Scientist: The target is the energy transducer TonB from Xanthocytophaga.

Target sequence: MISSTQKEEYPIDTTAFTDSVAFCACFIEQIPEFPGGRWELAQYLHQNIRWPTTATDASGVVYIRFLVNTDGSISNIEVIKGIHPDFDAEAVRVVQHMPKWKPGKSYGEIIAQEYTLPIRFILSSNSPN

Starting minibinder: SREERAREMVEFLKEHPEEREEMIEVAREYMEVVERRMSGLERRQAMQLIEDFMRILEAGRIDILETFLQTLSPGEKDFFLDVFDLFLRR

Co-folded model of the target and the binder:
């Protein structure tokens, strides 16, 4: 049997899982969430992101910030860090068409809360557009 | 870089479908650690994220896995890359 003496400790970074939202001095019980969780968010992005029409060598991550309102609607979409106008525009379009999100919660109350979503573009494949 | 390592993880799991079940077991062990060592919002977010990761692997949707990793914040991505590194040392 394998000895229990030196299993490697699993790393735990208590801030790793909440850095998608800006924290204020207030207590946050729940952050905004795409309906169905990250599985559904990944599926949505996989199915809905389109290659830009330009053949560009730009690549990287577009960071989109938006407000998830108390009714789950999205507003105030902003590119915080972009890579190229065509990719930035596609990231905005995809966020604009999202279904309503599950809103955040603080002190038992539903709150409007900003969310920052990284969207990575893969540019190395030749994709017919 | 994180992006290269994430791509390596995806390619490994594509090329070795038999290893997906073992990766799921490592992820399940991580859920137990998270449940014991974390609390509050951080625990809930970690548990949900790991659970979604396991669902993706169970469904065999490696295409979704790539997109899932691409939406992660830097800290979240480092977490999964550390899990992958621990898995590889086995």
């Amino acid at each position: 049997m394998i000895s229990s003496t030196q299993k490697e400790e699993y790393p735990i970074d208590t801030t790793a899982f909440t850095d998608s939202v800006a924290f204020c001095a207030c207590f946050i019980e729940q952050i905004p969430e795409f309906p169905g969780g990250r599985w559904e968010l990944a599926q949505y992005l996989h199915q809905n992101i389109r290659w830009p029409t330009t053949a560009t060598d730009a690549s990287g991550v577009v960071y989109i910030r938006f407000l998830v309102n108390t009714d789950g609607s999205i507003s105030n979409i902003e590119v915080i860090k972009g890579i190229h106008p065509d990719f930035d525009a596609e990231a905005v379009r995809v966020v604009q068409h999202m279904p309503k999100w599950k809103p955040g919660k603080s002190y038992g109350e539903i709150i409007a809360q900003e969310y920052t979503l990284p969207i990575r573009f893969i540019l190395s494949s030749n994709s017919p557009n | 870089s994180r992006e290269e390592r994430a791509r390596e993880m995806v390619e490994f799991l594509k090329e070795h479908p038999e290893e997906r079940e073992e990766m799921i077991e490592v992820a399940r062990e991580y859920m137990e650690v998270v449940e014991r060592r974390m609390s509050g919002l951080e625990r809930r977010q970690a548990m949900q994220l790991i659970e979604d990761f396991m669902r993706i692997l169970e469904a065999g949707r490696i295409d979704i896995l790539e997109t899932f990793l691409q939406t992660l914040s830097p800290g979240e991505k480092d977490f999964f890359l550390d899990v992958f590194d621990l898995f590889l040392r086995r």

Colleague: Every structure here, and every gain, loss or tie in binding, is computed rather than measured.

Scientist: Binder Ile56, in helix 3, rests against target Trp39. What affinity change is expected for I56R?

Colleague: A large predicted decrease. The variant has no reliable modelled placement, so its contacts are unknown. A long, charged side chain probably suits this hydrophobic contact poorly. Ile56 stays.

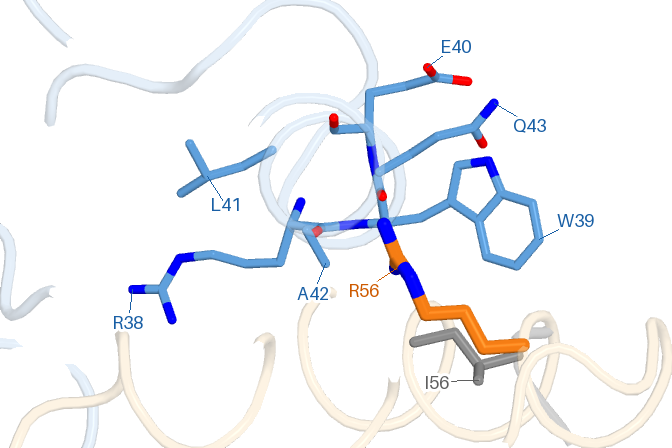
I56R overlaid on the earlier pose near target Trp39 and Ala42, with the old side chain gray, the new one orange and target residues blue. Dashes in these pictures mark polar contacts in a single prediction; the text counts only contacts that most of the models share.

Scientist: Binder Leu49, in helix 3, touches target Phe17 and Arg38. Briefly, what should L49Y do?

Colleague: It is expected to diminish binding. Tyrosine keeps both contacts and hydrogen-bonds to Arg38, but binder Met38 loses Phe17. The larger ring may disturb nearby packing, so leucine stays.

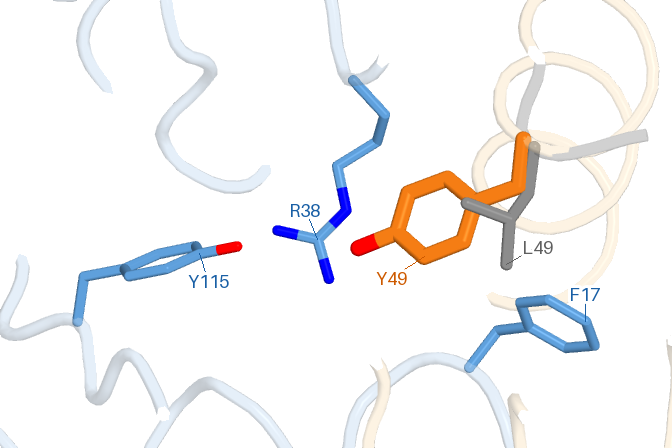
L49Y beside target Phe17, Arg38 and Tyr115.

Scientist: Binder Lys77, in helix 5, has no steady target contact. Should I expect K77L to leave binding intact or change it?

Colleague: Change it, much for the better in the prediction. Leucine only grazes target Arg120, but the backbone of binder Leu69 gains a hydrogen bond to that arginine. Removing a nearby positive charge may let Arg120 settle against the binder. K77L is carried forward.

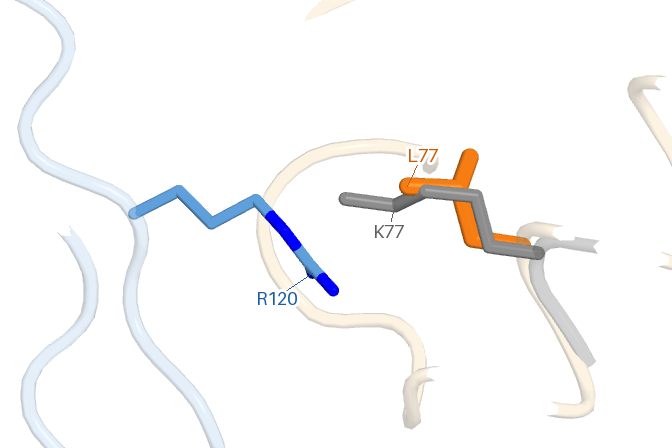
K77L beside target Arg120.

Scientist: Binder Arg7, in helix 1, brushes target Ile122 and Ser125, while binder Ile56 meets target Trp39. Does R7Q with I56F compromise binding relative to the best design so far?

Colleague: No, it is a predicted improvement, and both are kept. Gln7 lies against Ile122 and hydrogen-bonds to the backbone of target Leu123, while Phe56 covers target Trp39 and Ala42. Either the new bond or the broader hydrophobic contact could be responsible.

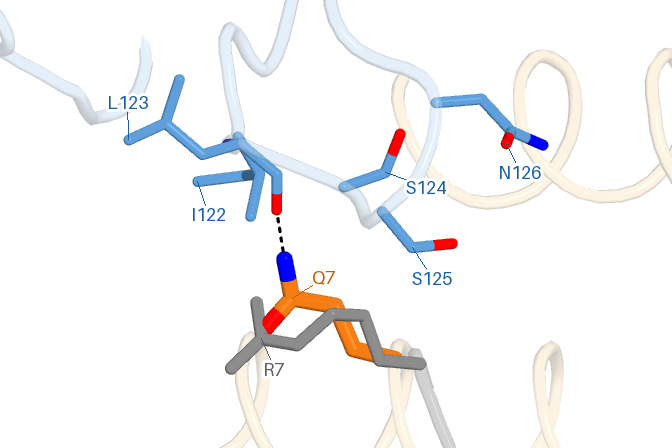
R7Q near target Ile122, Leu123 and Ser125.

Scientist: Binder Phe79, in helix 5, contacts target Ile12 and Phe17. Is the F79W variant a weaker or stronger partner?

Colleague: Weaker, by prediction. Tryptophan keeps Phe17 and hydrogen-bonds to the backbone of target Pro11, but gives up Ile12. The bigger ring seems to fit this hydrophobic patch less well, so Phe79 remains.

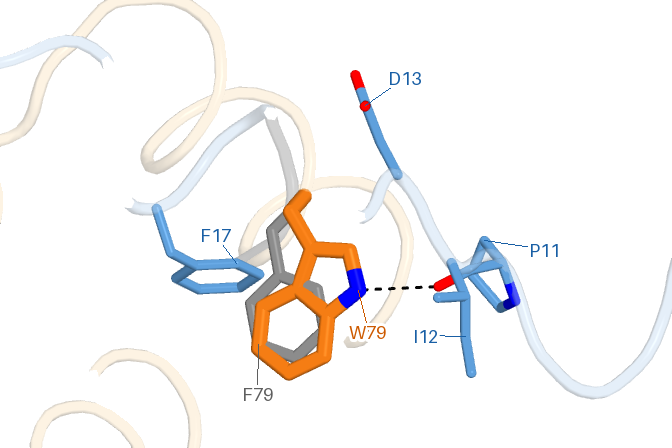
F79W among target Pro11, Ile12 and Phe17.

Scientist: In binder helix 3, Glu42 touches target Thr15 and hydrogen-bonds to target Thr18 and the Phe17 backbone, while Gln48 grazes target Glu33. How should affinity change with E42D and Q48M?

Colleague: It is predicted to fall, and neither is kept. Asp42 retains only the Thr18 bond, and Met48 still just brushes Glu33. Aspartate's shorter reach or the loss of glutamine's polar group could matter, but their effects aren't separated.

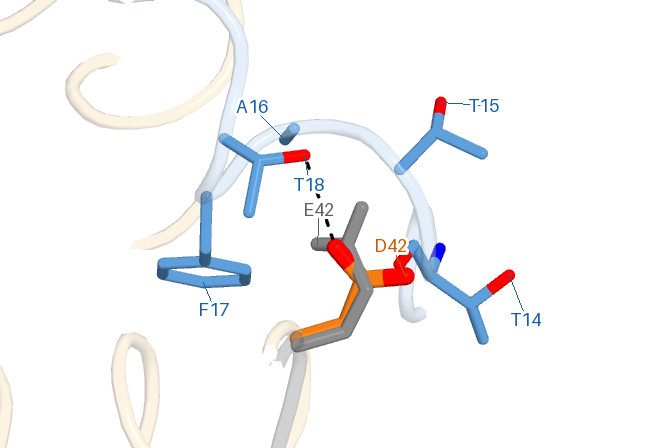
E42D beside target Thr15, Phe17 and Thr18.

Scientist: The backbone of binder loop residue Leu72 hydrogen-bonds to target Arg120, which binder Leu77 lightly touches. What is the expected effect of L72V with L77E?

Colleague: Sharply diminished binding is expected, so both leucines stay. Glu77 forms a salt bridge with Arg120, but Val72 loses the backbone bond, and binder Glu29 and Tyr30 release target Tyr10. Branched valine may distort the loop, or glutamate may be costly to shield from water.

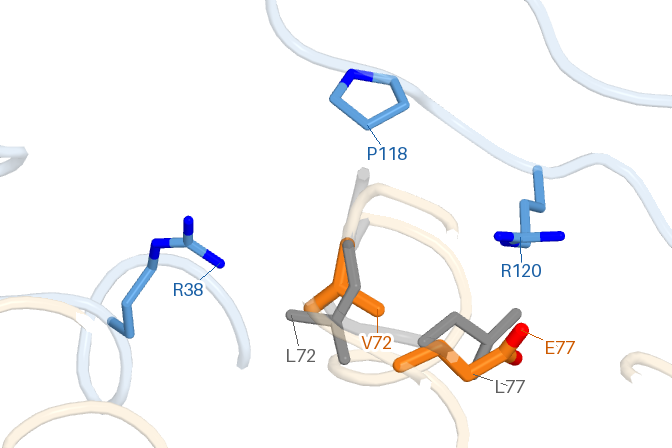
L72V and L77E near target Arg38, Pro118 and Arg120.

Scientist: Binder Leu41, in helix 3, nestles against target Thr18, Ile28 and Ile31, and binder Glu66, in helix 4, skims target Ser124. Would L41H with E66P leave binding intact?

Colleague: No, predicted binding is far worse, with no dependable pose, and both are dropped. Histidine brings polarity to a largely hydrophobic patch, and proline can break a helix. Either might account for it.

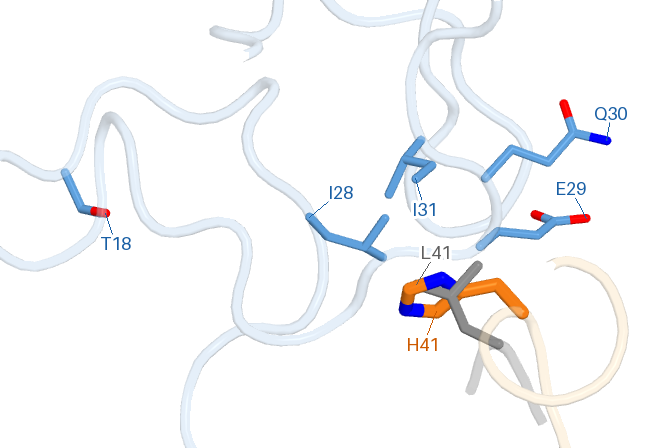
L41H near target Thr18, Ile28 and Ile31.

Scientist: Binder Glu3, in helix 1, touches target Ile122 and forms a salt bridge with target Arg120. Does E3I compromise binding?

Colleague: Yes, it is predicted to. Isoleucine keeps Ile122 but loses Arg120, and contacts with target Pro11 also lapse. The charge pairing probably offers more than added hydrophobicity does here, so Glu3 stays.

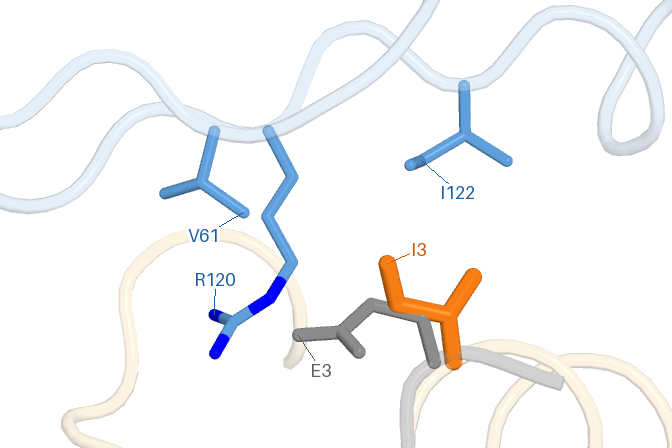
E3I beside target Val61, Arg120 and Ile122.

Scientist: Binder Glu42 holds the target loop around Thr18, and binder Phe68, in helix 4, lies against target Arg38 and Ala42. Do E42S and F68R make a weaker or stronger partner?

Colleague: A much weaker one is predicted, without a trustworthy pose, so neither is adopted. Placing arginine beside Arg38 plausibly trades packing for repulsion, though serine's shorter reach could contribute.

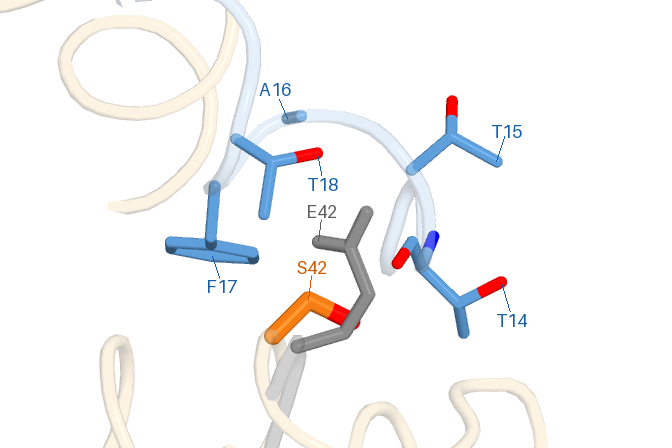
E42S overlaid on the earlier pose near target Thr15, Phe17 and Thr18.

Scientist: Binder Glu66 makes only glancing contact with target Ser124. What affinity change is expected from E66D?

Colleague: A computed decrease, so glutamate remains. Aspartate has no steady target contact, and binder Leu69 loses its backbone bond to target Arg120. Aspartate is less favorable in helices and may unsettle this part of helix 4.

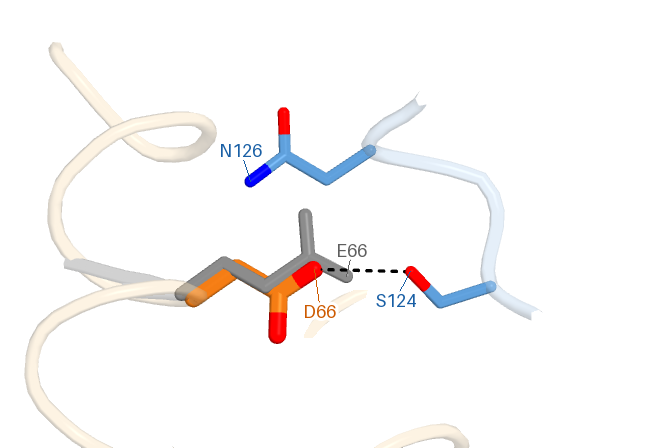
E66D near target Ser124 and Asn126.

Scientist: Binder Arg55, in helix 3, lies against target Trp39. In short, what should R55N do?

Colleague: It is expected to diminish binding greatly, and Arg55 stays. Asparagine still touches Trp39, while binder Glu42 loses contacts with target Thr15 and Thr18. Arginine may cover the ring better, but the contacts don't explain so large a drop.

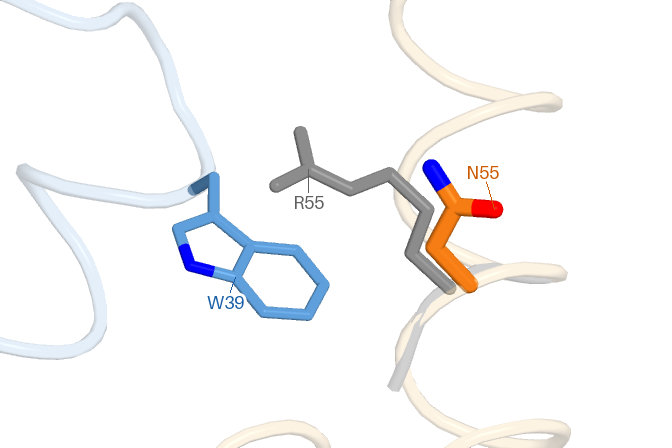
R55N beside target Trp39.

Scientist: Binder Arg37, in helix 2, hydrogen-bonds to the backbone of target Tyr10, and binder Glu42 engages target Thr15, Phe17 and Thr18. Should R37E with E42A change binding?

Colleague: Predicted binding is about the same, and the best design so far is unchanged. Both new residues merely brush the target loop around Thr14. The lost hydrogen bonds may be worth little, unless the substitutions offset each other.

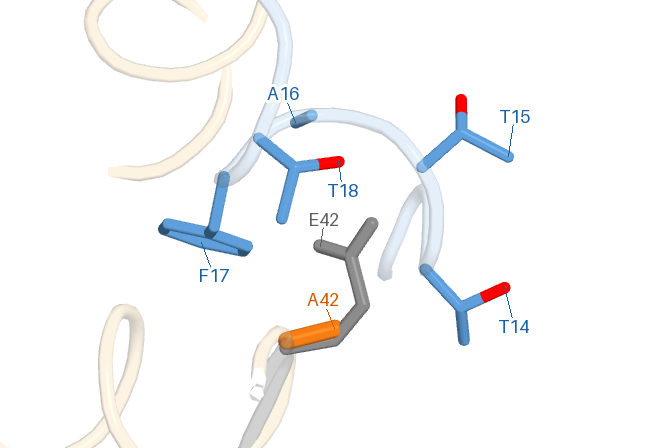
E42A near target Thr14, Phe17 and Thr18.

Scientist: Binder Phe79 sits against target Ile12 and Phe17. Does F79H compromise binding?

Colleague: Yes, in the prediction, so it is dropped. Histidine finds no steady contact, and binder Glu29 and Tyr30 lose target Tyr10. Together with the tryptophan result, this suggests that the patch prefers phenylalanine's size and nonpolar ring.

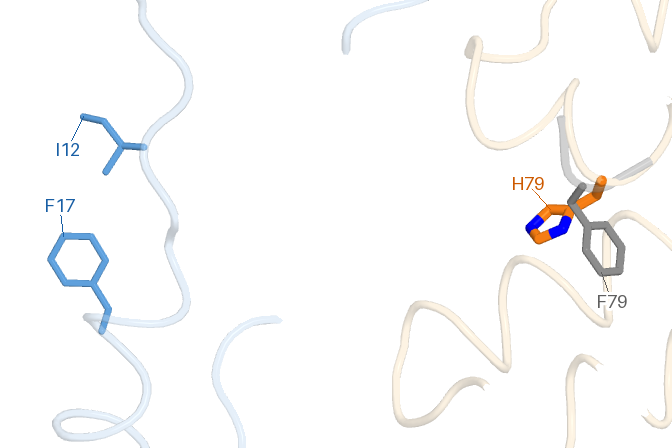
F79H beside target Ile12 and Phe17.

Scientist: Binder Arg2, in helix 1, grazes target Arg120, and binder Leu41 meets target Thr18, Ile28 and Ile31. Is the variant with R2E and L41F weaker or stronger?

Colleague: Much weaker, as modelled, and neither is kept. Glu2 has no steady partner. Phe41 keeps leucine's contacts, but nearby binder Gln45 loses target Phe17. The ring may crowd its neighbors, although the charge reversal could also matter.

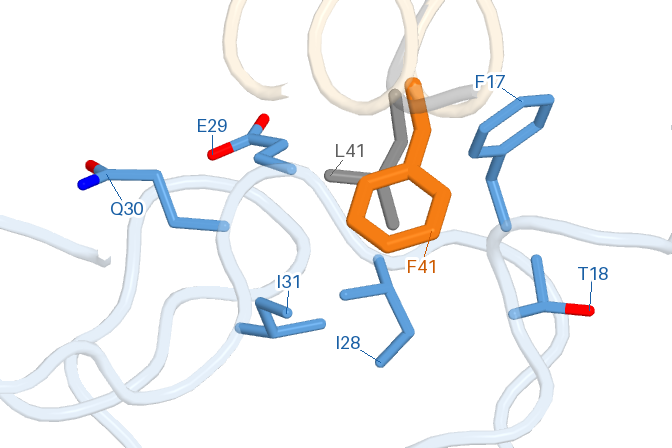
L41F among target Thr18, Ile28 and Ile31.

Scientist: In binder helix 4, Ile64 touches target Ala42, Gln43 and His46, while Gln70 bonds backbone to backbone with target Arg120. What affinity change is expected for I64V with Q70N?

Colleague: A predicted increase, and both are carried forward. Val64 keeps the same partners, and Asn70 keeps that bond and still lies against Arg120. Shorter side chains may fit more easily, but the contacts offer no clear explanation.

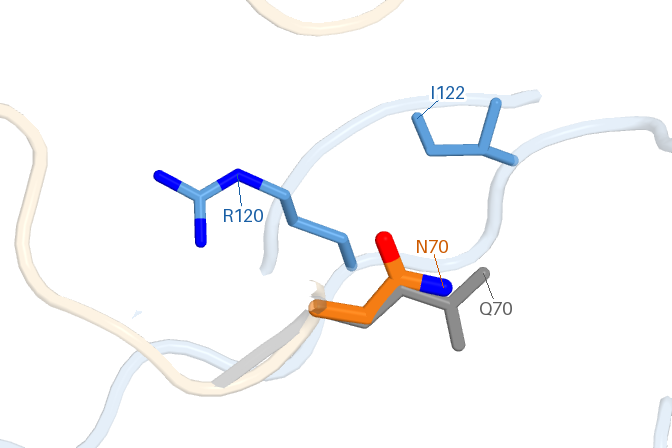
Q70N beside target Arg120 and Ile122.

Scientist: Binder Arg55 leans on target Trp39, and binder Glu66 skims target Ser124. What is the expected effect of R55H with E66R?

Colleague: Greatly diminished binding is predicted, with no reliable placement, so both are discarded. Histidine may cover Trp39 poorly, and the charge reversal may disturb helix 4. Both positions already look sensitive to single substitutions.

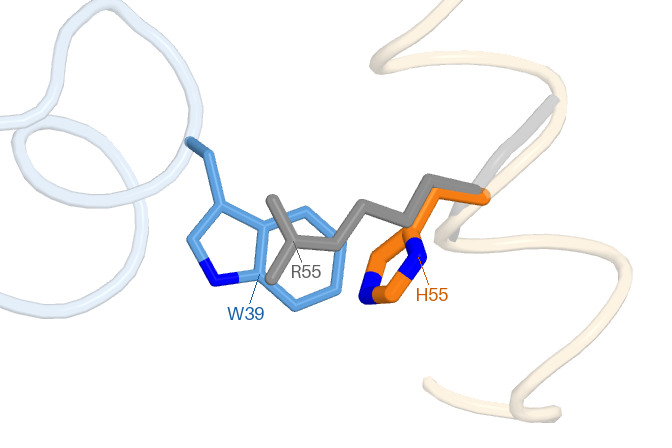
R55H overlaid on the earlier pose beside target Trp39.

Scientist: Binder Leu41 now contacts target Thr18 and Ile28, and binder Leu77 rests on target Arg120. Would L41A with L77K leave binding intact or change it?

Colleague: Change it, much for the worse by prediction, so both leucines stay. Ala41 only brushes target Glu29, Lys77 has no steady contact, and binder Leu69 and Asn70 lose their backbone bonds to Arg120. Lost hydrophobic packing and renewed repulsion probably both contribute.

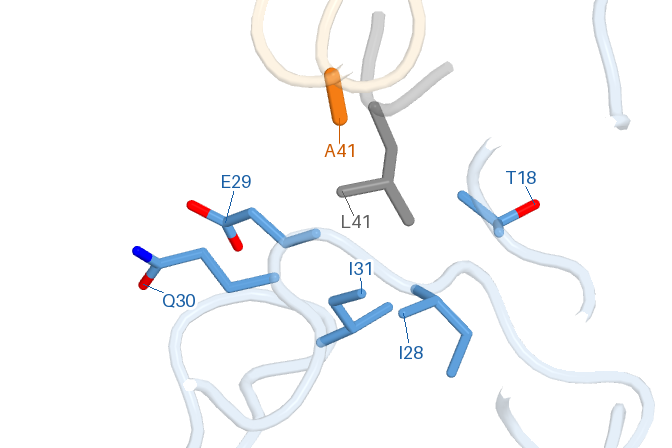
L41A near target Thr18, Ile28 and Glu29.

Scientist: Which design is best overall?

Colleague: The one carrying R7Q, I56F, I64V, Q70N and K77L. It is predicted to bind far better than the start, with a confidently modelled interface.

Final sequence: SREERAQEMVEFLKEHPEEREEMIEVAREYMEVVERRMSGLERRQAMQLIEDFMRFLEAGRIDVLETFLNTLSPGELDFFLDVFDLFLRR

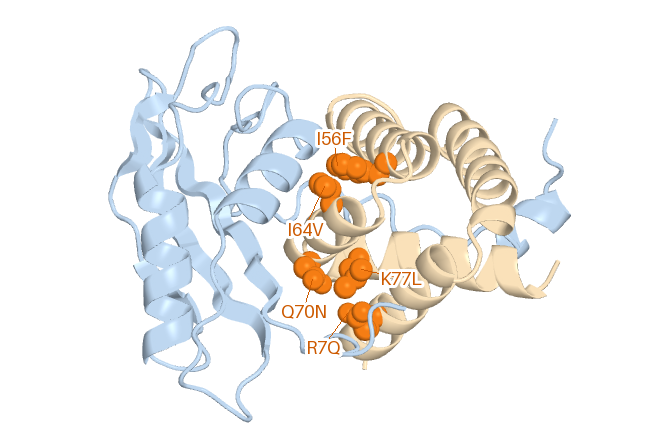
The final complex, with the target pale blue, the binder pale orange and side chains that differ from the start as orange spheres.

Scientist: What does this target want from a binder?

Colleague: The predictions favor well-sized hydrophobic side chains on the binder: Leu49 and Phe79 around target Phe17, and Leu41 against target Ile28. Along the target helix bearing Trp39 and Ala42, they favor the binder's long Arg55, with aromatic Phe56 and Phe68 and compact Val64 alongside. Target Arg120 appears best served by acidic Glu3, neutral Leu77 and backbone bonds from binder residues 69, 70 and 72. Binder Gln7, Phe56, Val64 and Asn70 arrive in pairs, so their individual value is uncertain, and the evidence for Leu41 and Phe68 also comes from paired substitutions.

The predictions argue against positive charge at binder positions 56 and 77, bulkier or more polar rings at 49 and 79, and poor helix formers at 66. They also disfavor variants that gain a hydrogen bond or salt bridge while giving up established packing.